Student: The target is a response regulator from Sphingomonas, possibly just one domain of it.

Target sequence: MRNGYGNTILVVDDEERIRSIIGEHLDECGFKTVLACNGDDALLLVKKCPEIDLIITDVKMPGILNGFDFIESALASRPTLRTIIMSGFTDEAETRRHVAQRFLIKPFTMSYLENEVYGLLEIDS

Starting minibinder: MREVFIEIAILFEEANEETKERAEEEGKRKALREYGISPESPIDVKMMFIRGKNLVIIFRVREQ

Tutor: All the structures and binding effects we discuss are computed, and none is measured.

Student: The binder's loop residue F12 rests against the target's L44, L45 and K48. I'm tempted to drop F12->L from the panel. Would that mean missing a better binder?

Tutor: Yes, keep it; predicted binding is far better, and this becomes the working design. Of those three target residues, L12 touches only K48. A smaller side chain may let the loop settle more comfortably, though the contacts alone don't explain the gain.

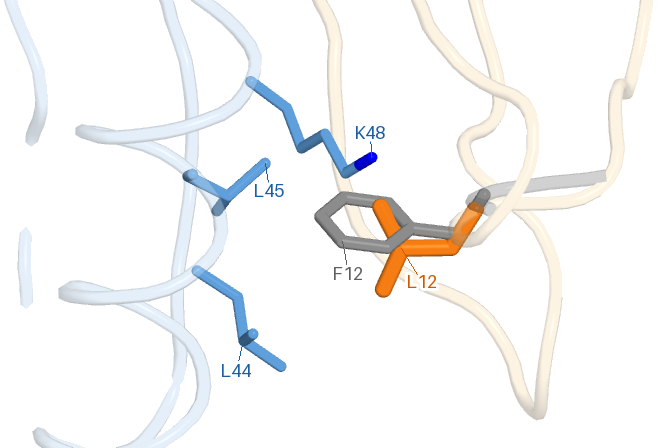
F12->L beside the target's L44, L45 and K48, with the old side chain gray, the new one orange and target residues blue. Each close-up shows one of several predicted models, with close polar atoms joined by dashes; a bond that most other predictions lack is treated as absent in the text.

Student: In the binder's first helix, E17 has no stable contact, while K20 hydrogen-bonds to the backbone of target K48 and forms a salt bridge with target E51. Is E17->R/K20->V neutral for binding?

Tutor: No, it's predicted to be very detrimental, and the binder can't be placed reliably. Valine can make neither of lysine's side-chain bonds, which is a likely cause, but the two mutations aren't separated here.

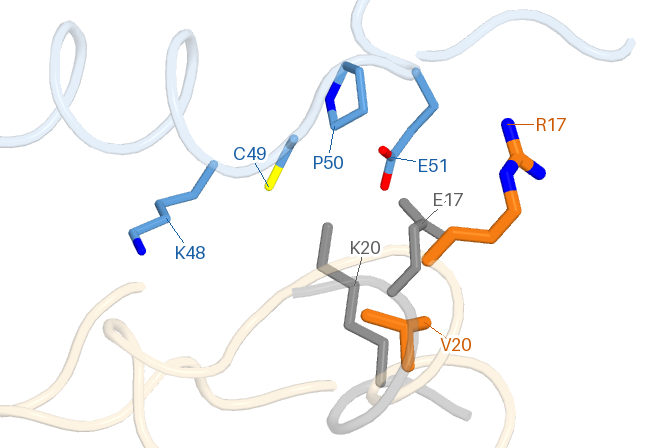
E17->R/K20->V, with the target's K48, C49, P50 and E51.

Student: Neither R22 in that helix nor the binder's loop residue E40 engages the target. Briefly: R22->E/E40->K and binding?

Tutor: A predicted improvement, so both join the working design. The new residues don't engage the target either, leaving the gain unexplained and neither mutation with individual credit.

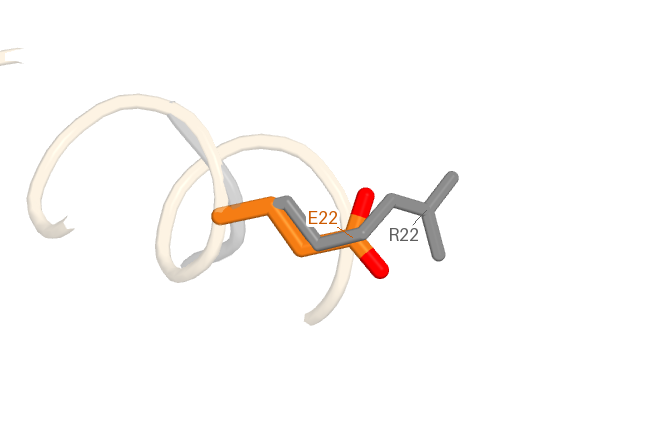
R22->E, with no target residue near enough to draw.

Student: M48, in the binder's second strand, makes backbone hydrogen bonds with target T33 and L35 and nestles against V34 and C49. Would I miss a better binder by dropping M48->R?

Tutor: No, drop it; predicted binding declines sharply, with no dependable docking. Arginine probably forces a charge into a largely nonpolar spot, just where the binder's strand pairs with the target's.

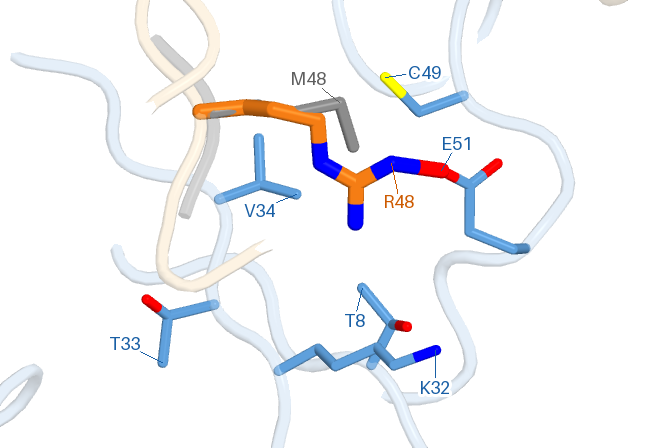
M48->R among the target's K32, T33, V34, C49 and E51.

Student: On the same strand, K46 forms a salt bridge with target D27 and backbone hydrogen bonds with T33. M47 only grazes target T33 and L35. Is K46->N/M47->Y a neutral change?

Tutor: No, it's much worse in the prediction. N46 keeps the backbone pairing with T33 but offers D27 only a hydrogen bond, while Y47 lies against T33 and L35. Losing the charge may outweigh the added packing, though the tyrosine could also be at fault.

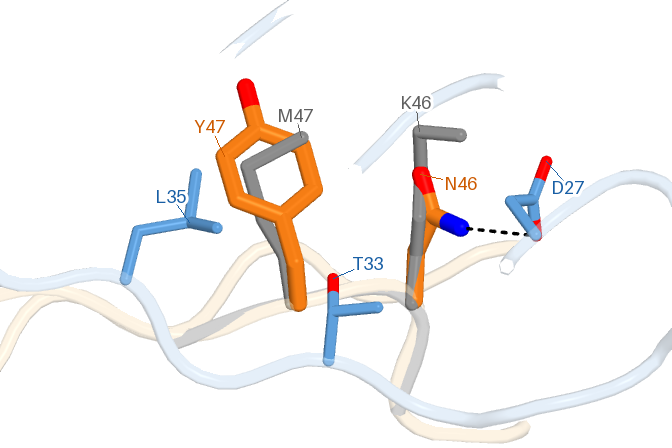
K46->N/M47->Y beside the target's D27, T33 and L35.

Student: Back to binder K20, with its bonds to target K48 and E51. What does K20->E do to binding?

Tutor: It severely impairs predicted binding, and no convincing complex emerges. Glutamate can't donate lysine's hydrogen bond and would probably repel E51. This mutation stands alone, so the damage traces to position 20.

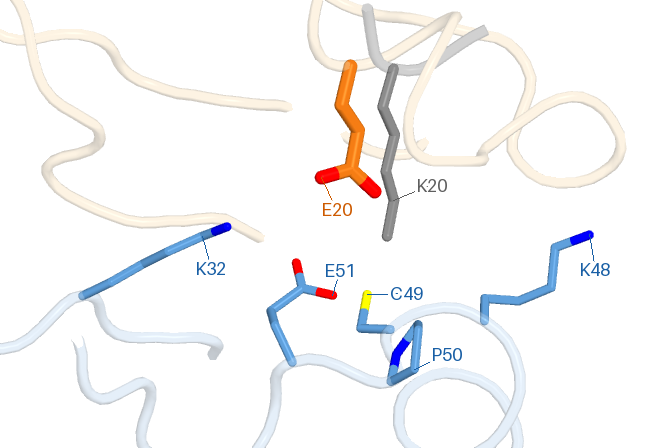
K20->E with the target's K32, K48, C49, P50 and E51.

Student: Binder K46 holds target D27 and T33, and I50, further along the strand, sits against target D41, L44 and L45. If I skip K46->H/I50->K, do I lose a better binder?

Tutor: No, predicted binding falls steeply and the placement becomes uncertain. Histidine is shorter than lysine and mostly uncharged, while K50 would bring a charge to two leucines. Either or both could be responsible.

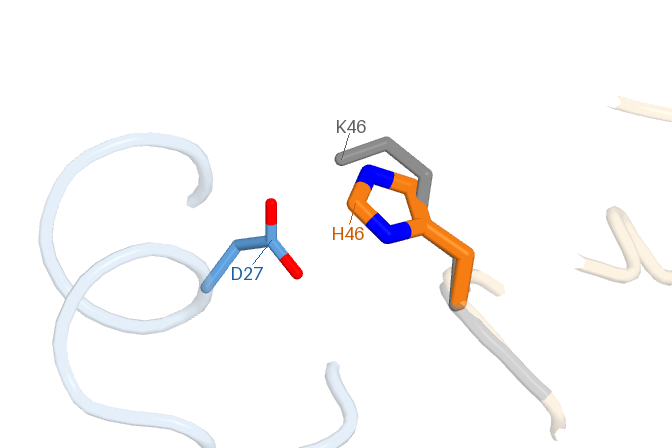
K46->H near the target's D27, with the mutant laid onto the earlier design's pose.

Student: Then take I50->V alone, at that same patch of target D41, L44 and L45. Is it neutral?

Tutor: No, the predicted loss is large. V50 still touches D41 and L45 and gains a backbone hydrogen bond with L35, but no longer reaches L44. Elsewhere, binder L12 picks up target L44 and binder A15 leans on target K48, yet these don't compensate. Isoleucine's extra carbon seems to matter for filling the patch.

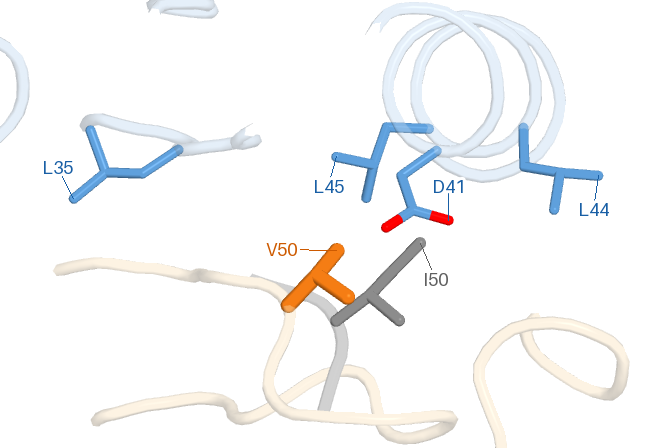
I50->V against the target's L35, D41, L44 and L45.

Student: Binder M47 just brushes target T33 and L35. In short: M47->K and binding?

Tutor: It's predicted to improve, and K47 enters the working design. The lysine lies against T33, presumably using its hydrocarbon stem. No new salt bridge appears, so I wouldn't assume its charge is the reason.

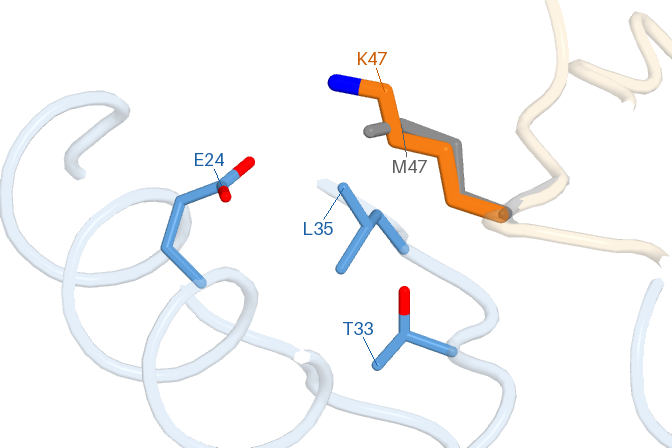
M47->K near the target's E24, T33 and L35.

Student: The binder's loop residue N16 has no lasting contact with the target. Would leaving out N16->D cost me a better binder?

Tutor: No, it's expected to bind about the same, so N16 stays. Aspartate finds no partner either, which is probably why the added charge matters little.

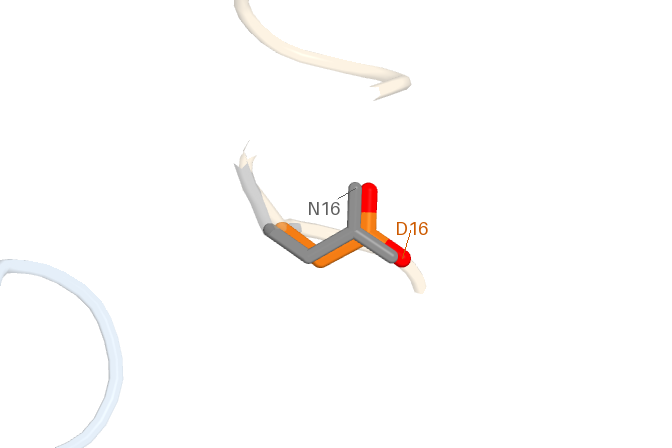
N16->D, with no target residue close enough to show.

Student: Next door, binder A15 hydrogen-bonds through its backbone to target K48. Does A15->W leave binding unchanged?

Tutor: No, it's strongly detrimental to predicted binding. W15 keeps that bond and adds side-chain contact with K48. However, binder K20 loses its hydrogen bond to the K48 backbone, binder K46 loses one to T33, and binder K47 lifts off T33. The bulky ring probably nudges the binder out of position.

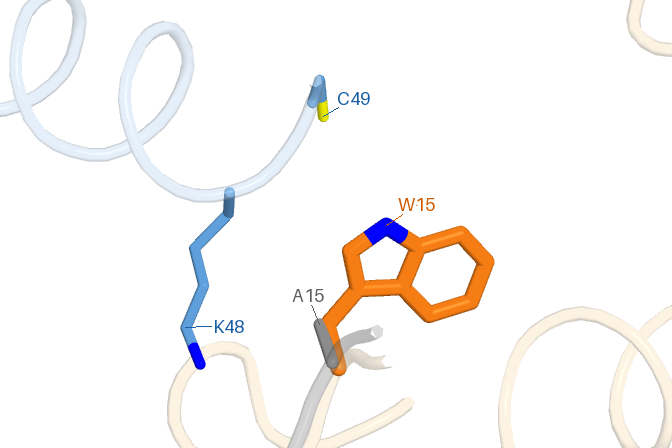
A15->W beside the target's K48 and C49.

Student: F5, in the binder's first strand, and K53, in one of its loops, have no regular target partners. Briefly: F5->E/K53->D and binding?

Tutor: Little predicted effect, so the working design stands. Both new residues stay clear of the target. The salt bridge from binder K46 to target D27 disappears, which suggests that this single bridge isn't indispensable.

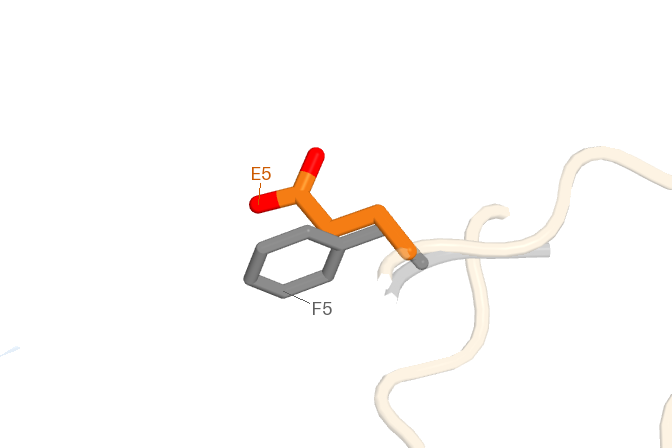
F5->E, with no target residue within drawing range.

Student: Binder M48 pairs with target T33 and L35 and touches V34 and C49. R60, in the binder's third strand, forms a salt bridge with target D27 but lies near the target's positive R2. Would dropping M48->I/R60->A mean missing a better binder?

Tutor: No, predicted binding is far weaker. I48 keeps methionine's partners, while A60 has none. Binder E13 loses its backbone bond to target K48, binder K46 loses a salt bridge with target E24, and binder K47 shifts from T33 to L35. The missing arginine is a plausible cause, but branched isoleucine may also fit differently.

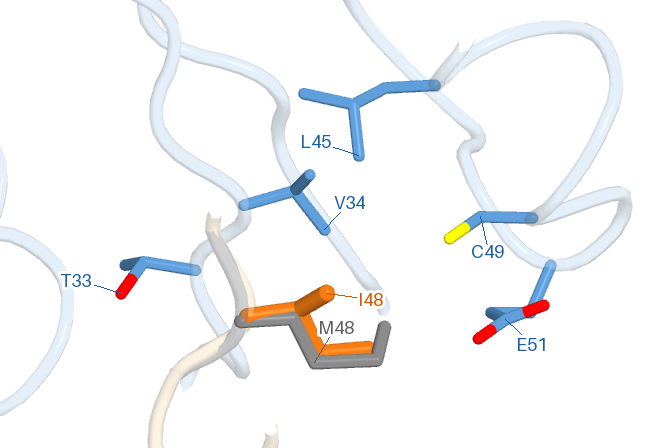
M48->I among the target's T33, V34, L45, C49 and E51.

Student: What about binder R60 alone, with its attraction to target D27 and its like-charged neighbour R2? Is R60->D neutral?

Tutor: No, it's predicted to do serious harm. D60 engages neither residue. Binder K46 also loses its E24 bridge and a hydrogen bond to T33, and binder K47 slips off T33. Both mutants lacking R60 fare badly, so its pull on D27 likely outweighs any repulsion from R2.

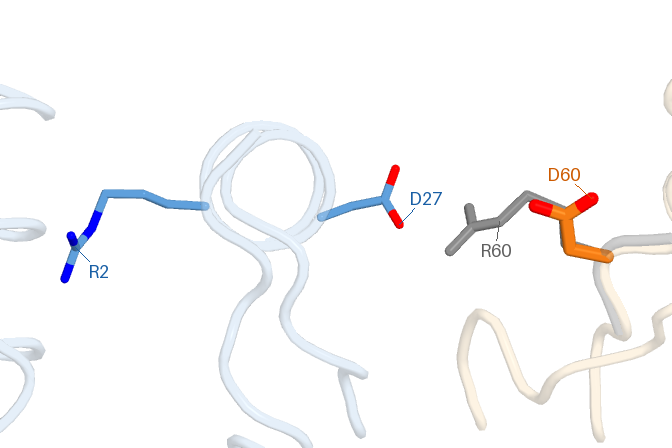
R60->D near the target's R2 and D27.

Student: Binder K47 lies against target T33. Briefly: K47->E and binding?

Tutor: Essentially no predicted effect, and K47 stays. E47 still touches T33, although it comes near the target's negative E24. Since opposite charges do about equally well, this position may simply suit a long polar side chain.

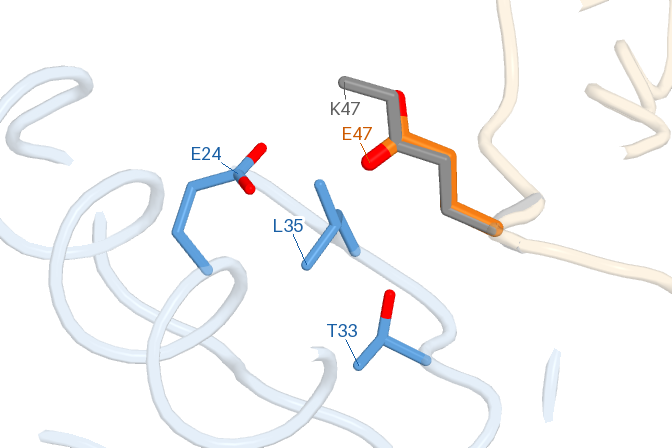
K47->E near the target's E24, T33 and L35.

Student: Binder K20 bonds to the backbone of target K48 and to E51. I'm tempted to drop K20->L. Would I miss a better binder?

Tutor: No, drop it; predicted binding declines greatly, and the binder has no reliable placement. Every mutant with valine, glutamate or leucine here behaves this way, which points to a need for lysine's charged, hydrogen-bonding tip.

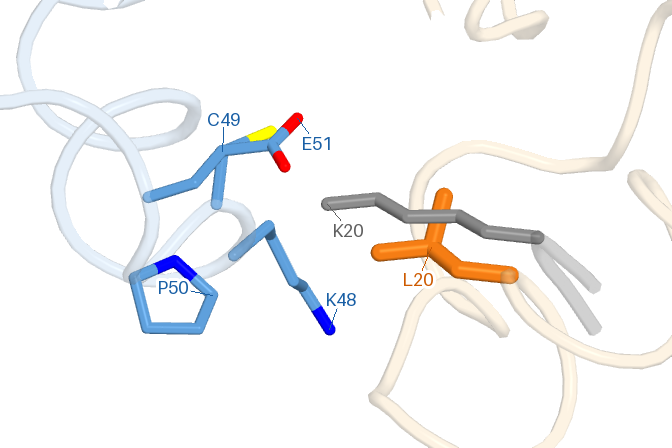
K20->L with the target's K48, C49, P50 and E51.

Student: Which design comes out best overall?

Tutor: The one carrying F12->L/R22->E/E40->K/M47->K. Its predicted binding is far better than the starting design's, and its interface is modelled with confidence.

Final sequence: MREVFIEIAILLEEANEETKEEAEEEGKRKALREYGISPKSPIDVKKMFIRGKNLVIIFRVREQ

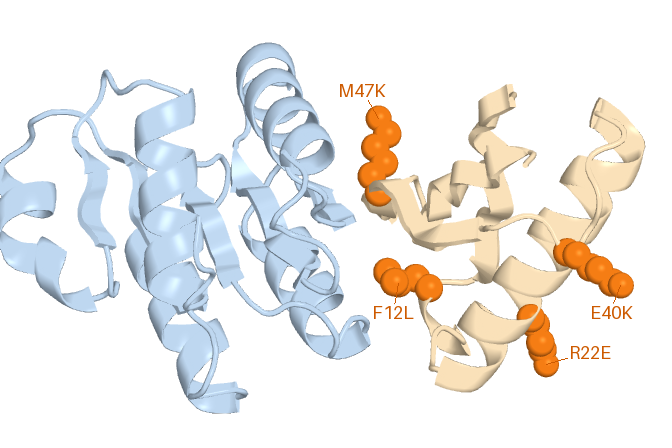
The whole final complex, with the target pale blue, the binder pale orange and side chains that differ from the start as orange spheres.

Student: So what does this target want from a binder?

Tutor: The predictions favor a strand that pairs with target T33 and L35 through binder positions 46 and 48. It should carry nonpolar side chains of the right size: methionine at 48 against V34 and C49, and isoleucine at 50 reaching L44 and L45.

They also favor positive residues on either side. Binder K20 serves the target's K48 backbone and E51, while R60 and, less certainly, K46 serve the acidic area around D27 and E24. The binder loop that bonds to target K48 does better with leucine than phenylalanine at 12, and with a small residue at 15. Position 47 accepts lysine or glutamate.

The changes to avoid are replacing K20 or R60, putting arginine at 48, shortening I50 and crowding position 15. Extra contact at one residue is no guarantee of better predicted binding, especially when bonds elsewhere are lost.